A phenylalanine on an exposed β-strand, next to a helix bearing both greasy and charged side chains, was the landmark of this site. The target was 4a-hydroxytetrahydrobiopterin dehydratase from Piscirickettsiaceae, possibly a single domain of it, and the binder was an 82-residue minibinder. All structures and binding effects here were computed predictions, never measurements.

Target sequence: MSPKWKQRDKAGTLEARYEFASFDVLREFLDEVAEVAETVGHHPNLSFGREHVSVIIYAHEQSGLSDIDFALAQGIDGALLKVTQETAE

Starting binder: NNANAGELSSSVVFRLIIRRLLDALERGKTLRQMKRLIREMRRELLPKVKDGRFELEVEIEGEDEDDPAPLVNIIRFFPRPQ

The predicted pose of the binder on its target:
Amino acid sequence: MSPKWKQRDKAGTLEARYEFASFDVLREFLDEVAEVAETVGHHPNLSFGREHVSVIIYAHEQSGLSDIDFALAQGIDGALLKVTQETAE
Amino acid sequence: NNANAGELSSSVVFRLIIRRLLDALERGKTLRQMKRLIREMRRELLPKVKDGRFELEVEIEGEDEDDPAPLVNIIRFFPRPQ
């Protein structure tokens, strides 16, 4: 899980914010996030505009953050790398 | 009849909603237009979701209905735990 994630144990959340200079890359990122959510079986709360995405992962289990939440965060990290590395090459 | 049209997974609906909202943002749709789009998507897509675990709530922030929407919040979109 990348250092972009802020873990709030009392709230039971993982939170990250992303800035994009290209709306096309932002669009591809969110498309990949949707695929990650399907694969993991857990969906994030999303806030997005033309230049940013904010992600909040609420704990899937009532007892707090668990492996599925971290798996979602790790998958979203992979989505970011995929869409930014494709443009860097 | 609609049972033969196929049912949509929550993930397919999640992706469709995101794509349509992104298209609307790109086109500079107003807050009013975005609220209408959300209402139409709820009417069209939610009945097609087979899994009763799916919940959707979307908010559009803004103060003026005729201004382009600056931001979309997908607040409640998740399957319930089993």
């Amino acid at each position: 899980m990348s250092p972009k994630w802020k873990q709030r144990d009392k709230a039971g959340t993982l939170e990250a914010r992303y800035e994009f200079a290209s709306f096309d890359v932002l669009r591809e990122f969110l498309d990949e996030v949707a695929e990650v959510a399907e694969t993991v079986g857990h969906h994030p709360n999303l806030s997005f505009g033309r230049e940013h995405v904010s992600v909040i992962i609420y704990a899937h289990e009532q007892s707090g953050l668990s492996d599925i939440d971290f798996a979602l965060a790790q998958g979203i990290d992979g989505a970011l790398l995929k869409v930014t590395q494709e443009t860097a090459e | 009849n609609n049972a033969n049209a196929g049912e949509l997974s929550s993930s397919v609906v999640f992706r469709l909603i995101i794509r349509r909202l992104l298209d609307a943002l790109e086109r500079g749709k107003t807050l009013r237009q975005m609220k209408r789009l959300i209402r139409e998507m709820r009417r069209e897509l939610l009945p097609k979701v087979k899994d009763g675990r799916f919940e959707l709530e979307v908010e559009i922030e803004g103060e003026d209905e005729d201004d382009p929407a600056p931001l979309v919040n997908i607040i409640r979109f998740f399957p319930r735990p089993q």

That phenylalanine was target F48. The binder's second strand paired with the target's strand through backbone hydrogen bonds to target L46 and F48. Its first helix laid F14, I18, L21, L22 and L25 across the hydrophobic surface, while R15 and R19 formed salt bridges to target D31, and D23 and E26 to target R27.

A script chose the mutations, and each design was compared with the template, the best binder up to then. Residues belong to the binder unless labelled as the target's.

## Design 1

The variant with N73T and I75N was predicted to bind about as well as the template. Both mutations lay on the second strand. T73 kept the hydrogen bond to target S47 and added nonpolar contact, while N75 supplemented a backbone bond to target N45 with a side-chain one. Exposed polar groups already bond with water, which may explain why little was gained. The template stayed.

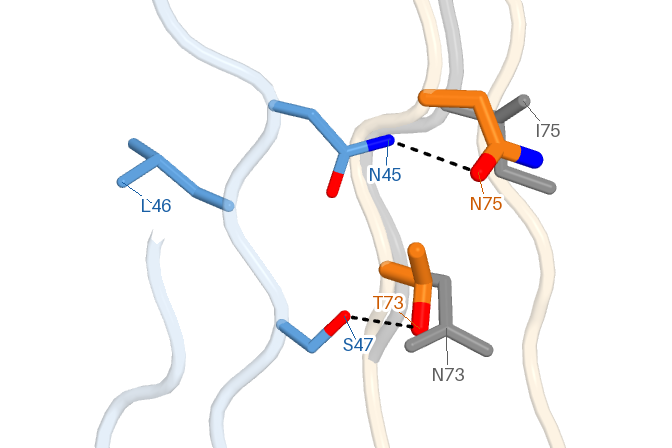
N73T and I75N near target N45, L46 and S47, with old side chains gray, new ones orange and target residues blue. Here and below, any dashes link polar atoms that lie close in one sampled model; only those that persist from model to model count as bonds in the text.

## Design 2

L21K, L25A and L71I were set against the template, and predicted binding was judged far worse. All three leucines, from the first helix and second strand, had touched target F48. The variant could not be placed reliably, so its contacts were unknown. Adding a charge and removing bulk around that ring plausibly broke up a hydrophobic cluster. The mutations were dropped.

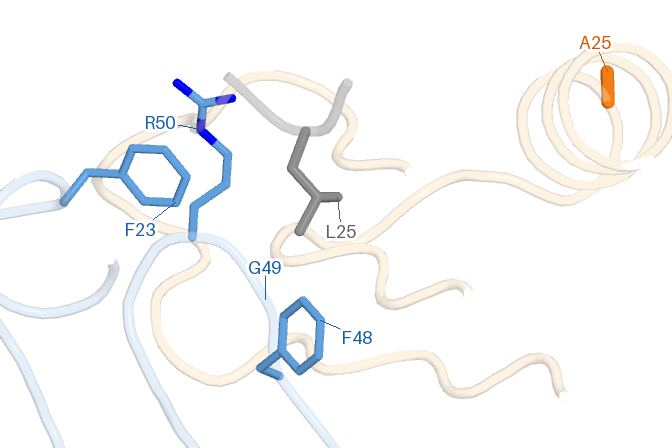
L25A, laid onto the earlier pose, beside target F23, F48, G49 and R50.

## Design 3

With S11T and E26M in the first helix, predicted affinity fell. S11 had touched target E38 and hydrogen-bonded to target H43, whereas T11 lay against target A37, G41 and H42. M26 still reached target R27 but could not form a salt bridge, and R15 lost its bridge to target D31. The loss of polar pairings was a likely cause, and neither mutation was kept.

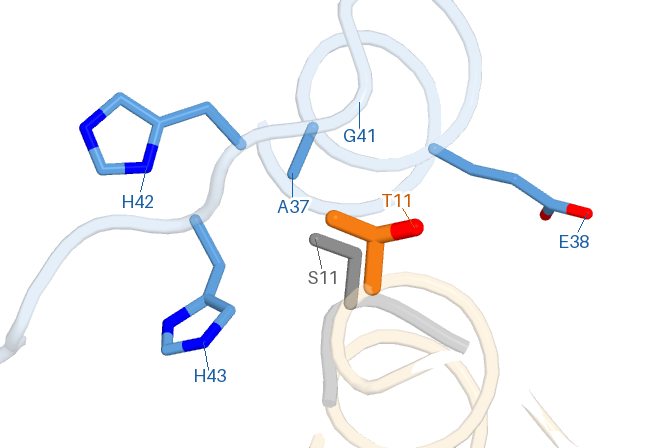
S11T near target A37, E38 and H43, with the old binder laid onto the new pose.

## Design 4

Next came F14Y, A69R and F78A, which were predicted to enhance binding. In the first helix, Y14 retained the ring's contacts with target A34 and H43, though not target L46 in this model. In a loop, R69 reached target R50, which alanine had not, despite their like charges. A78, like F78, had no stable contact. The gain could not be assigned to one mutation, and all three entered the template.

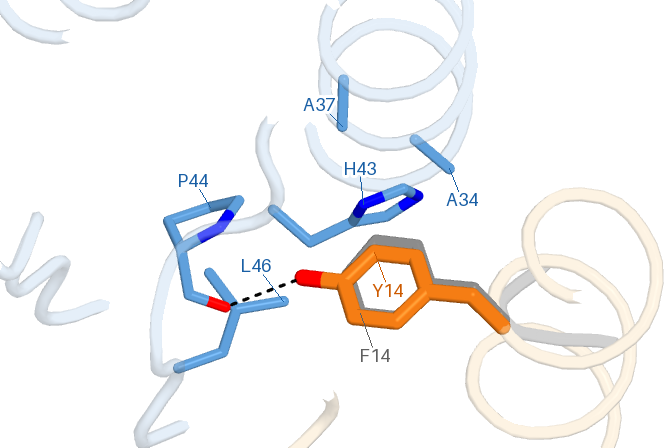
F14Y among target A34, H43, P44 and L46.

## Design 5

The computed effect of R15F and E26D was unfavorable for binding. Helix residue R15 had spanned target A34 and E35, but F15 touched only the alanine. The shorter D26 preserved both the salt bridge to target R27 and the contact with target F23. Suspicion therefore fell more on removing a positive charge beside an acidic stretch of the target. The template was unchanged.

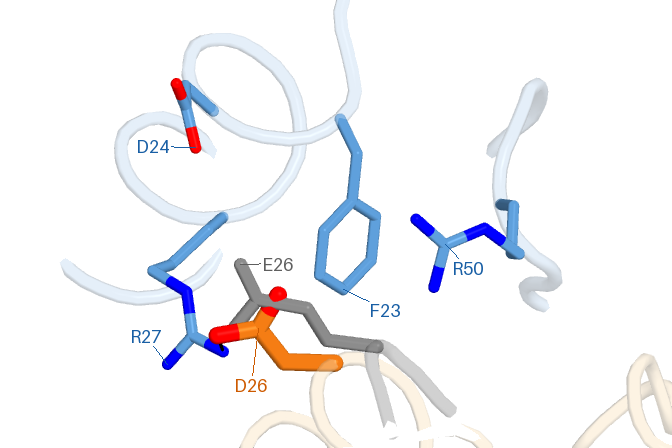
E26D beside target F23, D24 and R27.

## Design 6

The variant carrying S10A, N73E and F77K was expected to bind worse. On the strand, E73 touched target S47 without the asparagine's hydrogen bond, and K77 gave up a faint contact with target H43. Helix position 10 made no lasting contact either way. The missing bond was one possible cost, but the mutations were not separated, and none was kept.

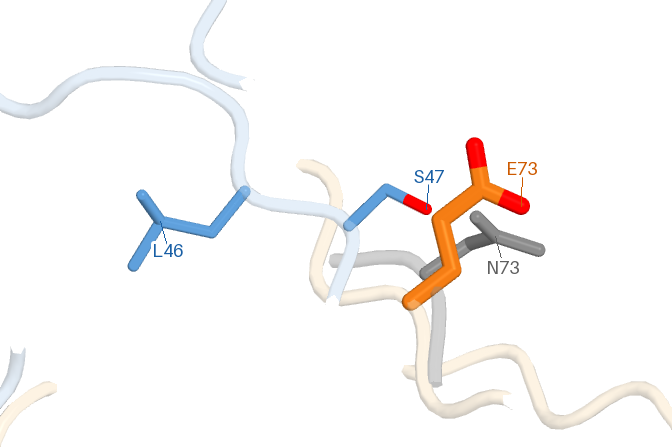
N73E next to target L46 and S47.

## Design 7

L71M, I75A and F77M were compared with the template, and predicted binding was equivalent. Methionine, also flexible and nonpolar, took over the contact of L71 with target F48. A75 only grazed target N45, losing a backbone bond, and M77 left target H43, which R76 now hydrogen-bonded. These small exchanges along the strand may have cancelled out. The template stayed.

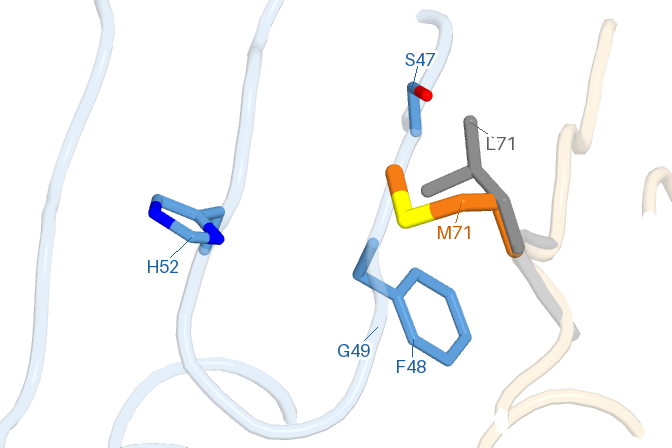
L71M near target S47, F48 and H52.

## Design 8

Through L21F, R76I and F77K, predicted affinity rose. Helix residue L21 had only skimmed target F48, and the larger F21 rested against it. On the strand, R76 had made no consistent contact, while I76 met target H43 and formed a backbone bond to target N45. K77 lay clear of the target, and loop residue F54 gained contact with target H43. Fuller nonpolar coverage at both ends of the site probably helped. This became the template.

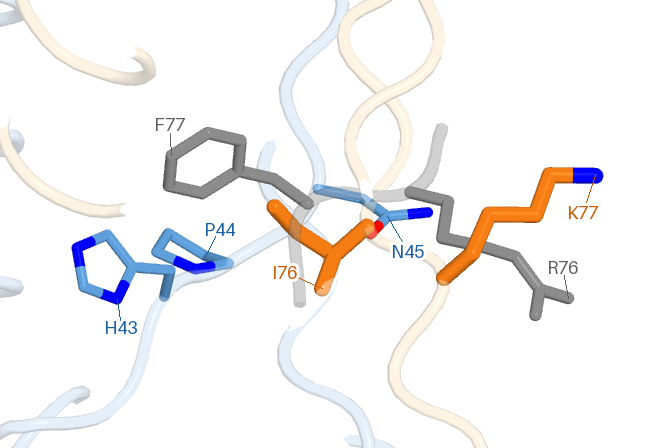
R76I and F77K near target H43, P44 and N45.

## Design 9

For S10A, K48R and N73E, the prediction was reduced binding. E73 again traded the hydrogen bond to target S47 for simple contact. Position 10 and the binder's own position 48, in its second helix, stayed off the target before and after. The lost bond was the only visible change, though indirect effects remained possible. The design was set aside.

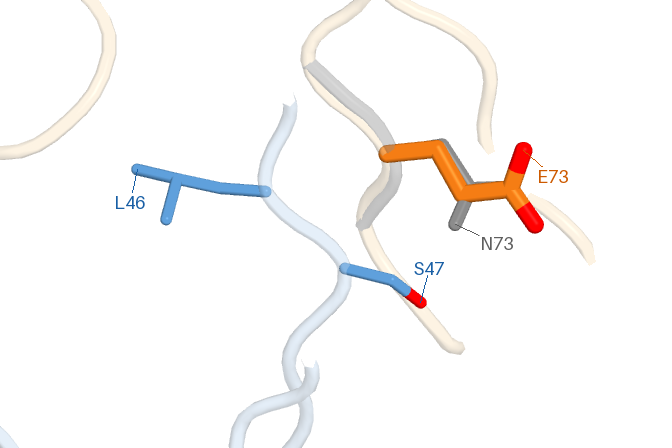
N73E alongside target L46 and S47.

## Design 10

The modelled effect of E61L, D64S and N73E was about neutral. Positions 61, in the first strand, and 64, in a loop, did not engage the target. The pose shifted, and E73 hydrogen-bonded to target H52 as well as S47. The strands gained backbone bonds, but L22 left target F48 and F54 left target H43, perhaps offsetting the gains. The template stayed.

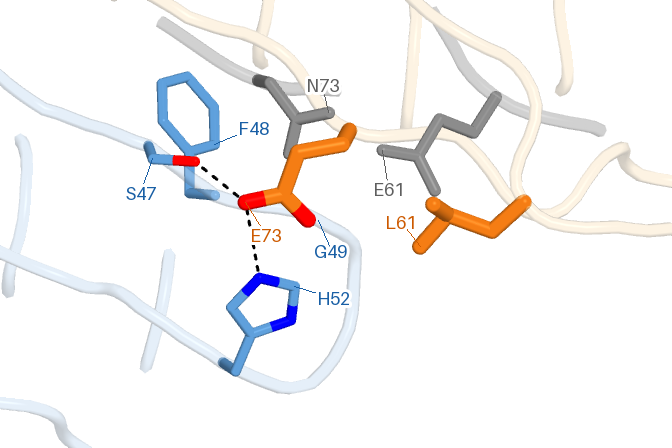
N73E and E61L with target S47, F48 and H52, the old binder laid onto the new pose.

## Design 11

The Y14W, N73F and P81Y variant was predicted to bind worse. In the template, Y14 touched target A34, H43 and L46 and hydrogen-bonded to the backbone of target P44. W14 kept all this and also reached target A37. F73 could not hydrogen-bond to target S47, and loop position 81 remained uninvolved. The larger rings brought no net benefit, for reasons the contacts left unclear. Nothing was carried forward.

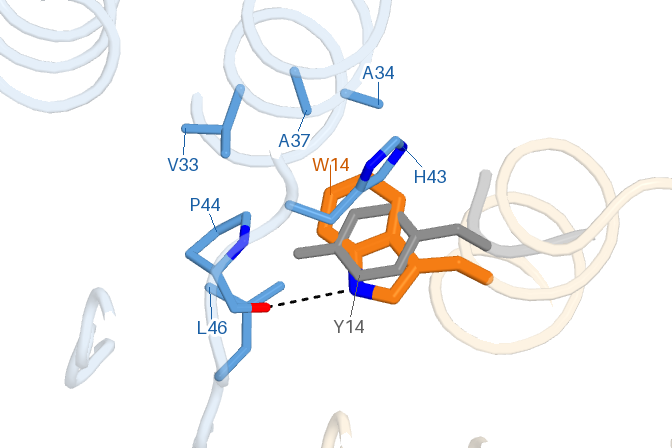
Y14W among target A34, A37, H43, P44 and L46.

## Design 12

D64S and N73E together were judged equivalent to the template in predicted binding. S64 stayed away from the target, and E73 touched target S47 without a hydrogen bond, so that bond appeared dispensable here. Both weaker N73E designs had contained S10A, and both neutral ones D64S. Either partner could have made the difference, which the contacts did not explain. The template stayed.

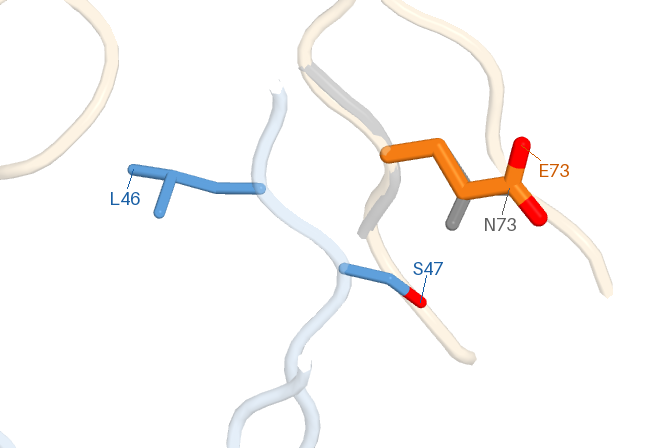
N73E facing target L46 and S47.

## Design 13

With I18V, D23Q and R69V, predicted affinity declined. Helix residue I18 had sat against target L30 and L46, which valine, one carbon smaller, only brushed. Q23 lost the salt bridge to target R27, and V69 lost both the contact with target R50 and a bridge to target E51. Any of these losses could have contributed, and the mutations were discarded.

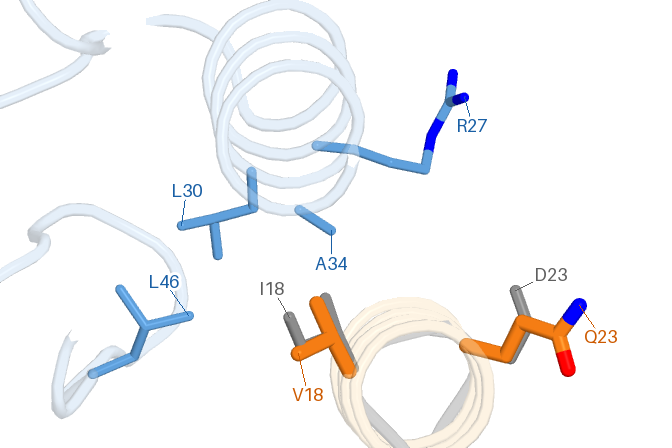
I18V and D23Q near target R27, L30 and L46.

## Design 14

L22M, I74S and R80Y were predicted to reduce binding. In the helix, M22 kept most of the leucine's neighbors but lost target F23. On the strand, I74 had leaned on target F48 and made a backbone bond to target L46, whereas S74 bonded to target N45 instead. Loop position 80 stayed out of contact. Thinner hydrophobic coverage and altered strand pairing were likely costs. The template was retained.

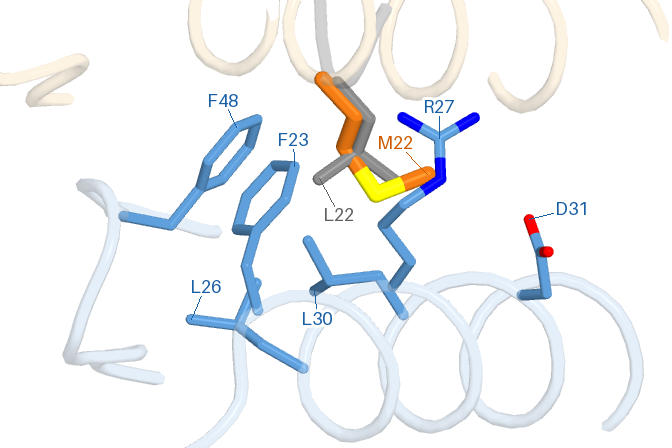
L22M among target F23, R27, L30 and F48.

## Design 15

The computed effect of D23W and L25V, both in the first helix, was favorable. W23 gave up the salt bridge to target R27 and found no stable replacement. V25 lost target G49 but still touched target F23, F48 and R50, keeping its backbone bond to the last. The contacts did not explain the improvement, though they showed that the bridge from position 23 was not essential. Both mutations joined the template.

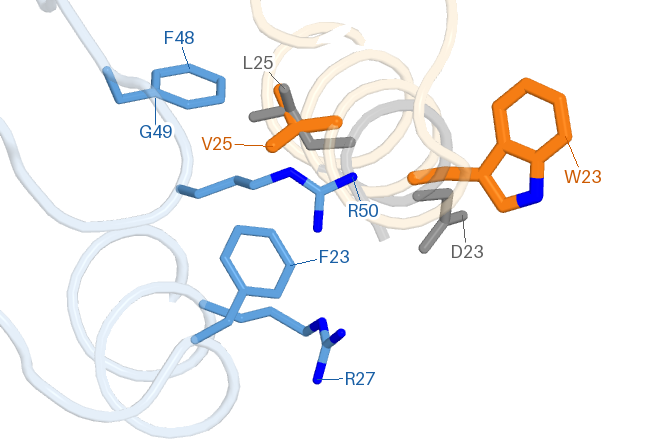
L25V and D23W near target F23, R27, F48 and R50.

## Design 16

The variant with F54M, L71V and I76E was expected to bind worse. Loop residue M54 still touched target H43. On the strand, L71 had reached target S47, F48 and H52, but the shorter V71 met only the histidine. E76 kept the backbone bond to target N45 and lost the contact with target H43. Uncovering the target's rings probably hurt, and the design was dropped.

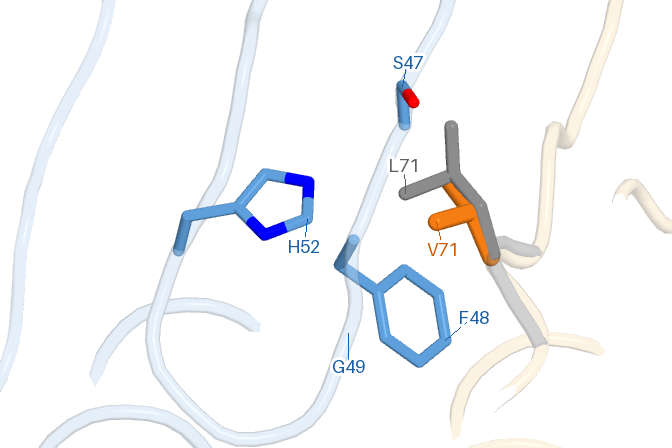
L71V beside target S47, F48 and H52.

## Design 17

Against the template, R15S, E26A and P70G gave far worse predicted binding. The smaller helix residues removed the salt bridges from R15 to target E38 and from E26 to target R27. Loop residue G70 lost a faint contact with target F48. The pose shifted, and V25 and L71 also left that ring, a loss that new backbone bonds did not make up for. The bridges may have helped hold the helix in place. None of the mutations was kept.

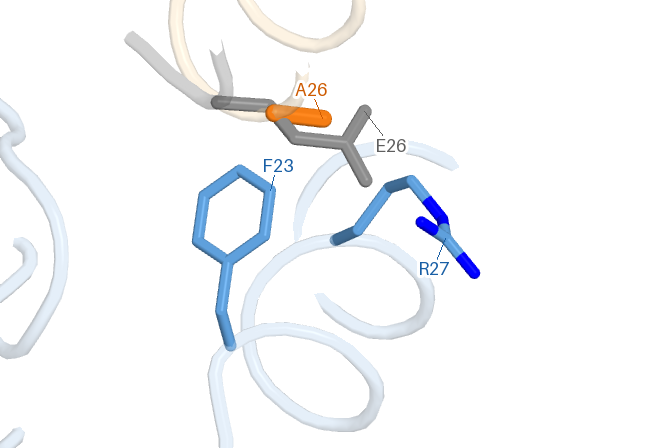
E26A near target F23 and R27.

## Design 18

With R19Y, V72A and I76T, predicted affinity fell. In the helix, Y19 replaced the salt bridge to target D31 with an uncharged hydrogen bond. On the strand, A72 kept its backbone bond and contact with target F48, and T76 added hydrogen bonds to target H43 and N45. Elsewhere, Y14 left target A34 and V25 left target F48. The new bonds apparently did not compensate, and the template stayed.

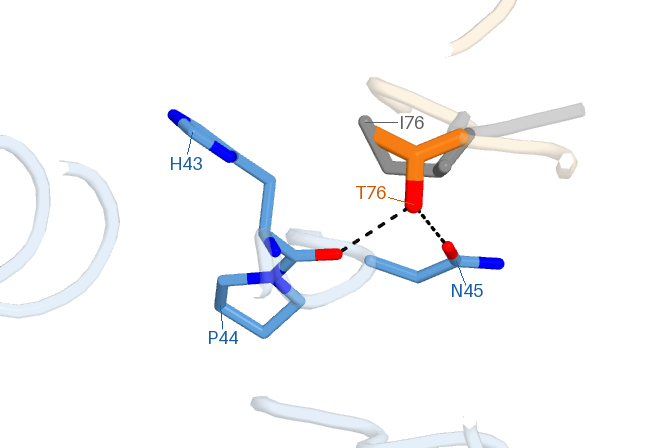
I76T near target H43, P44 and N45.

## The resulting binder

Design 15 was the best overall, with a confidently modelled interface and far better predicted binding than the start. It carried F14Y, L21F, D23W, L25V, A69R, R76I, F77K and F78A.

Final binder: NNANAGELSSSVVYRLIIRRFLWAVERGKTLRQMKRLIREMRRELLPKVKDGRFELEVEIEGEDEDDPRPLVNIIIKAPRPQ

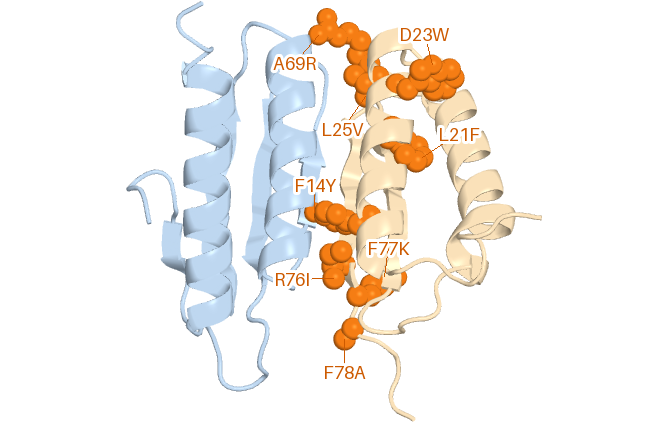
The whole final complex, with the target pale blue, the binder pale orange and side chains that differ from the start as orange spheres.

Since mutations always came in groups, preferences at single positions remained inferences. The predictions favored a hydrophobic center: L22, V25, L71, V72 and I74 around target F48, with I18 against target L46. They also favored Y14, F54 and I76 covering target H43, and strand pairing from positions 72, 74 and 76 to target F48, L46 and N45.

At the rim, the predictions favored positive side chains at 15 and 19, facing target E38 and D31, and a negative one at 26, facing target R27. A small hydroxyl side chain at 11 suited target H43, while positions 23, 73, 75 and 77 were more forgiving. The changes to avoid were those that pulled nonpolar side chains away from target F48, put charged or polar groups into the hydrophobic center, or removed the charges at 15, 19 and 26.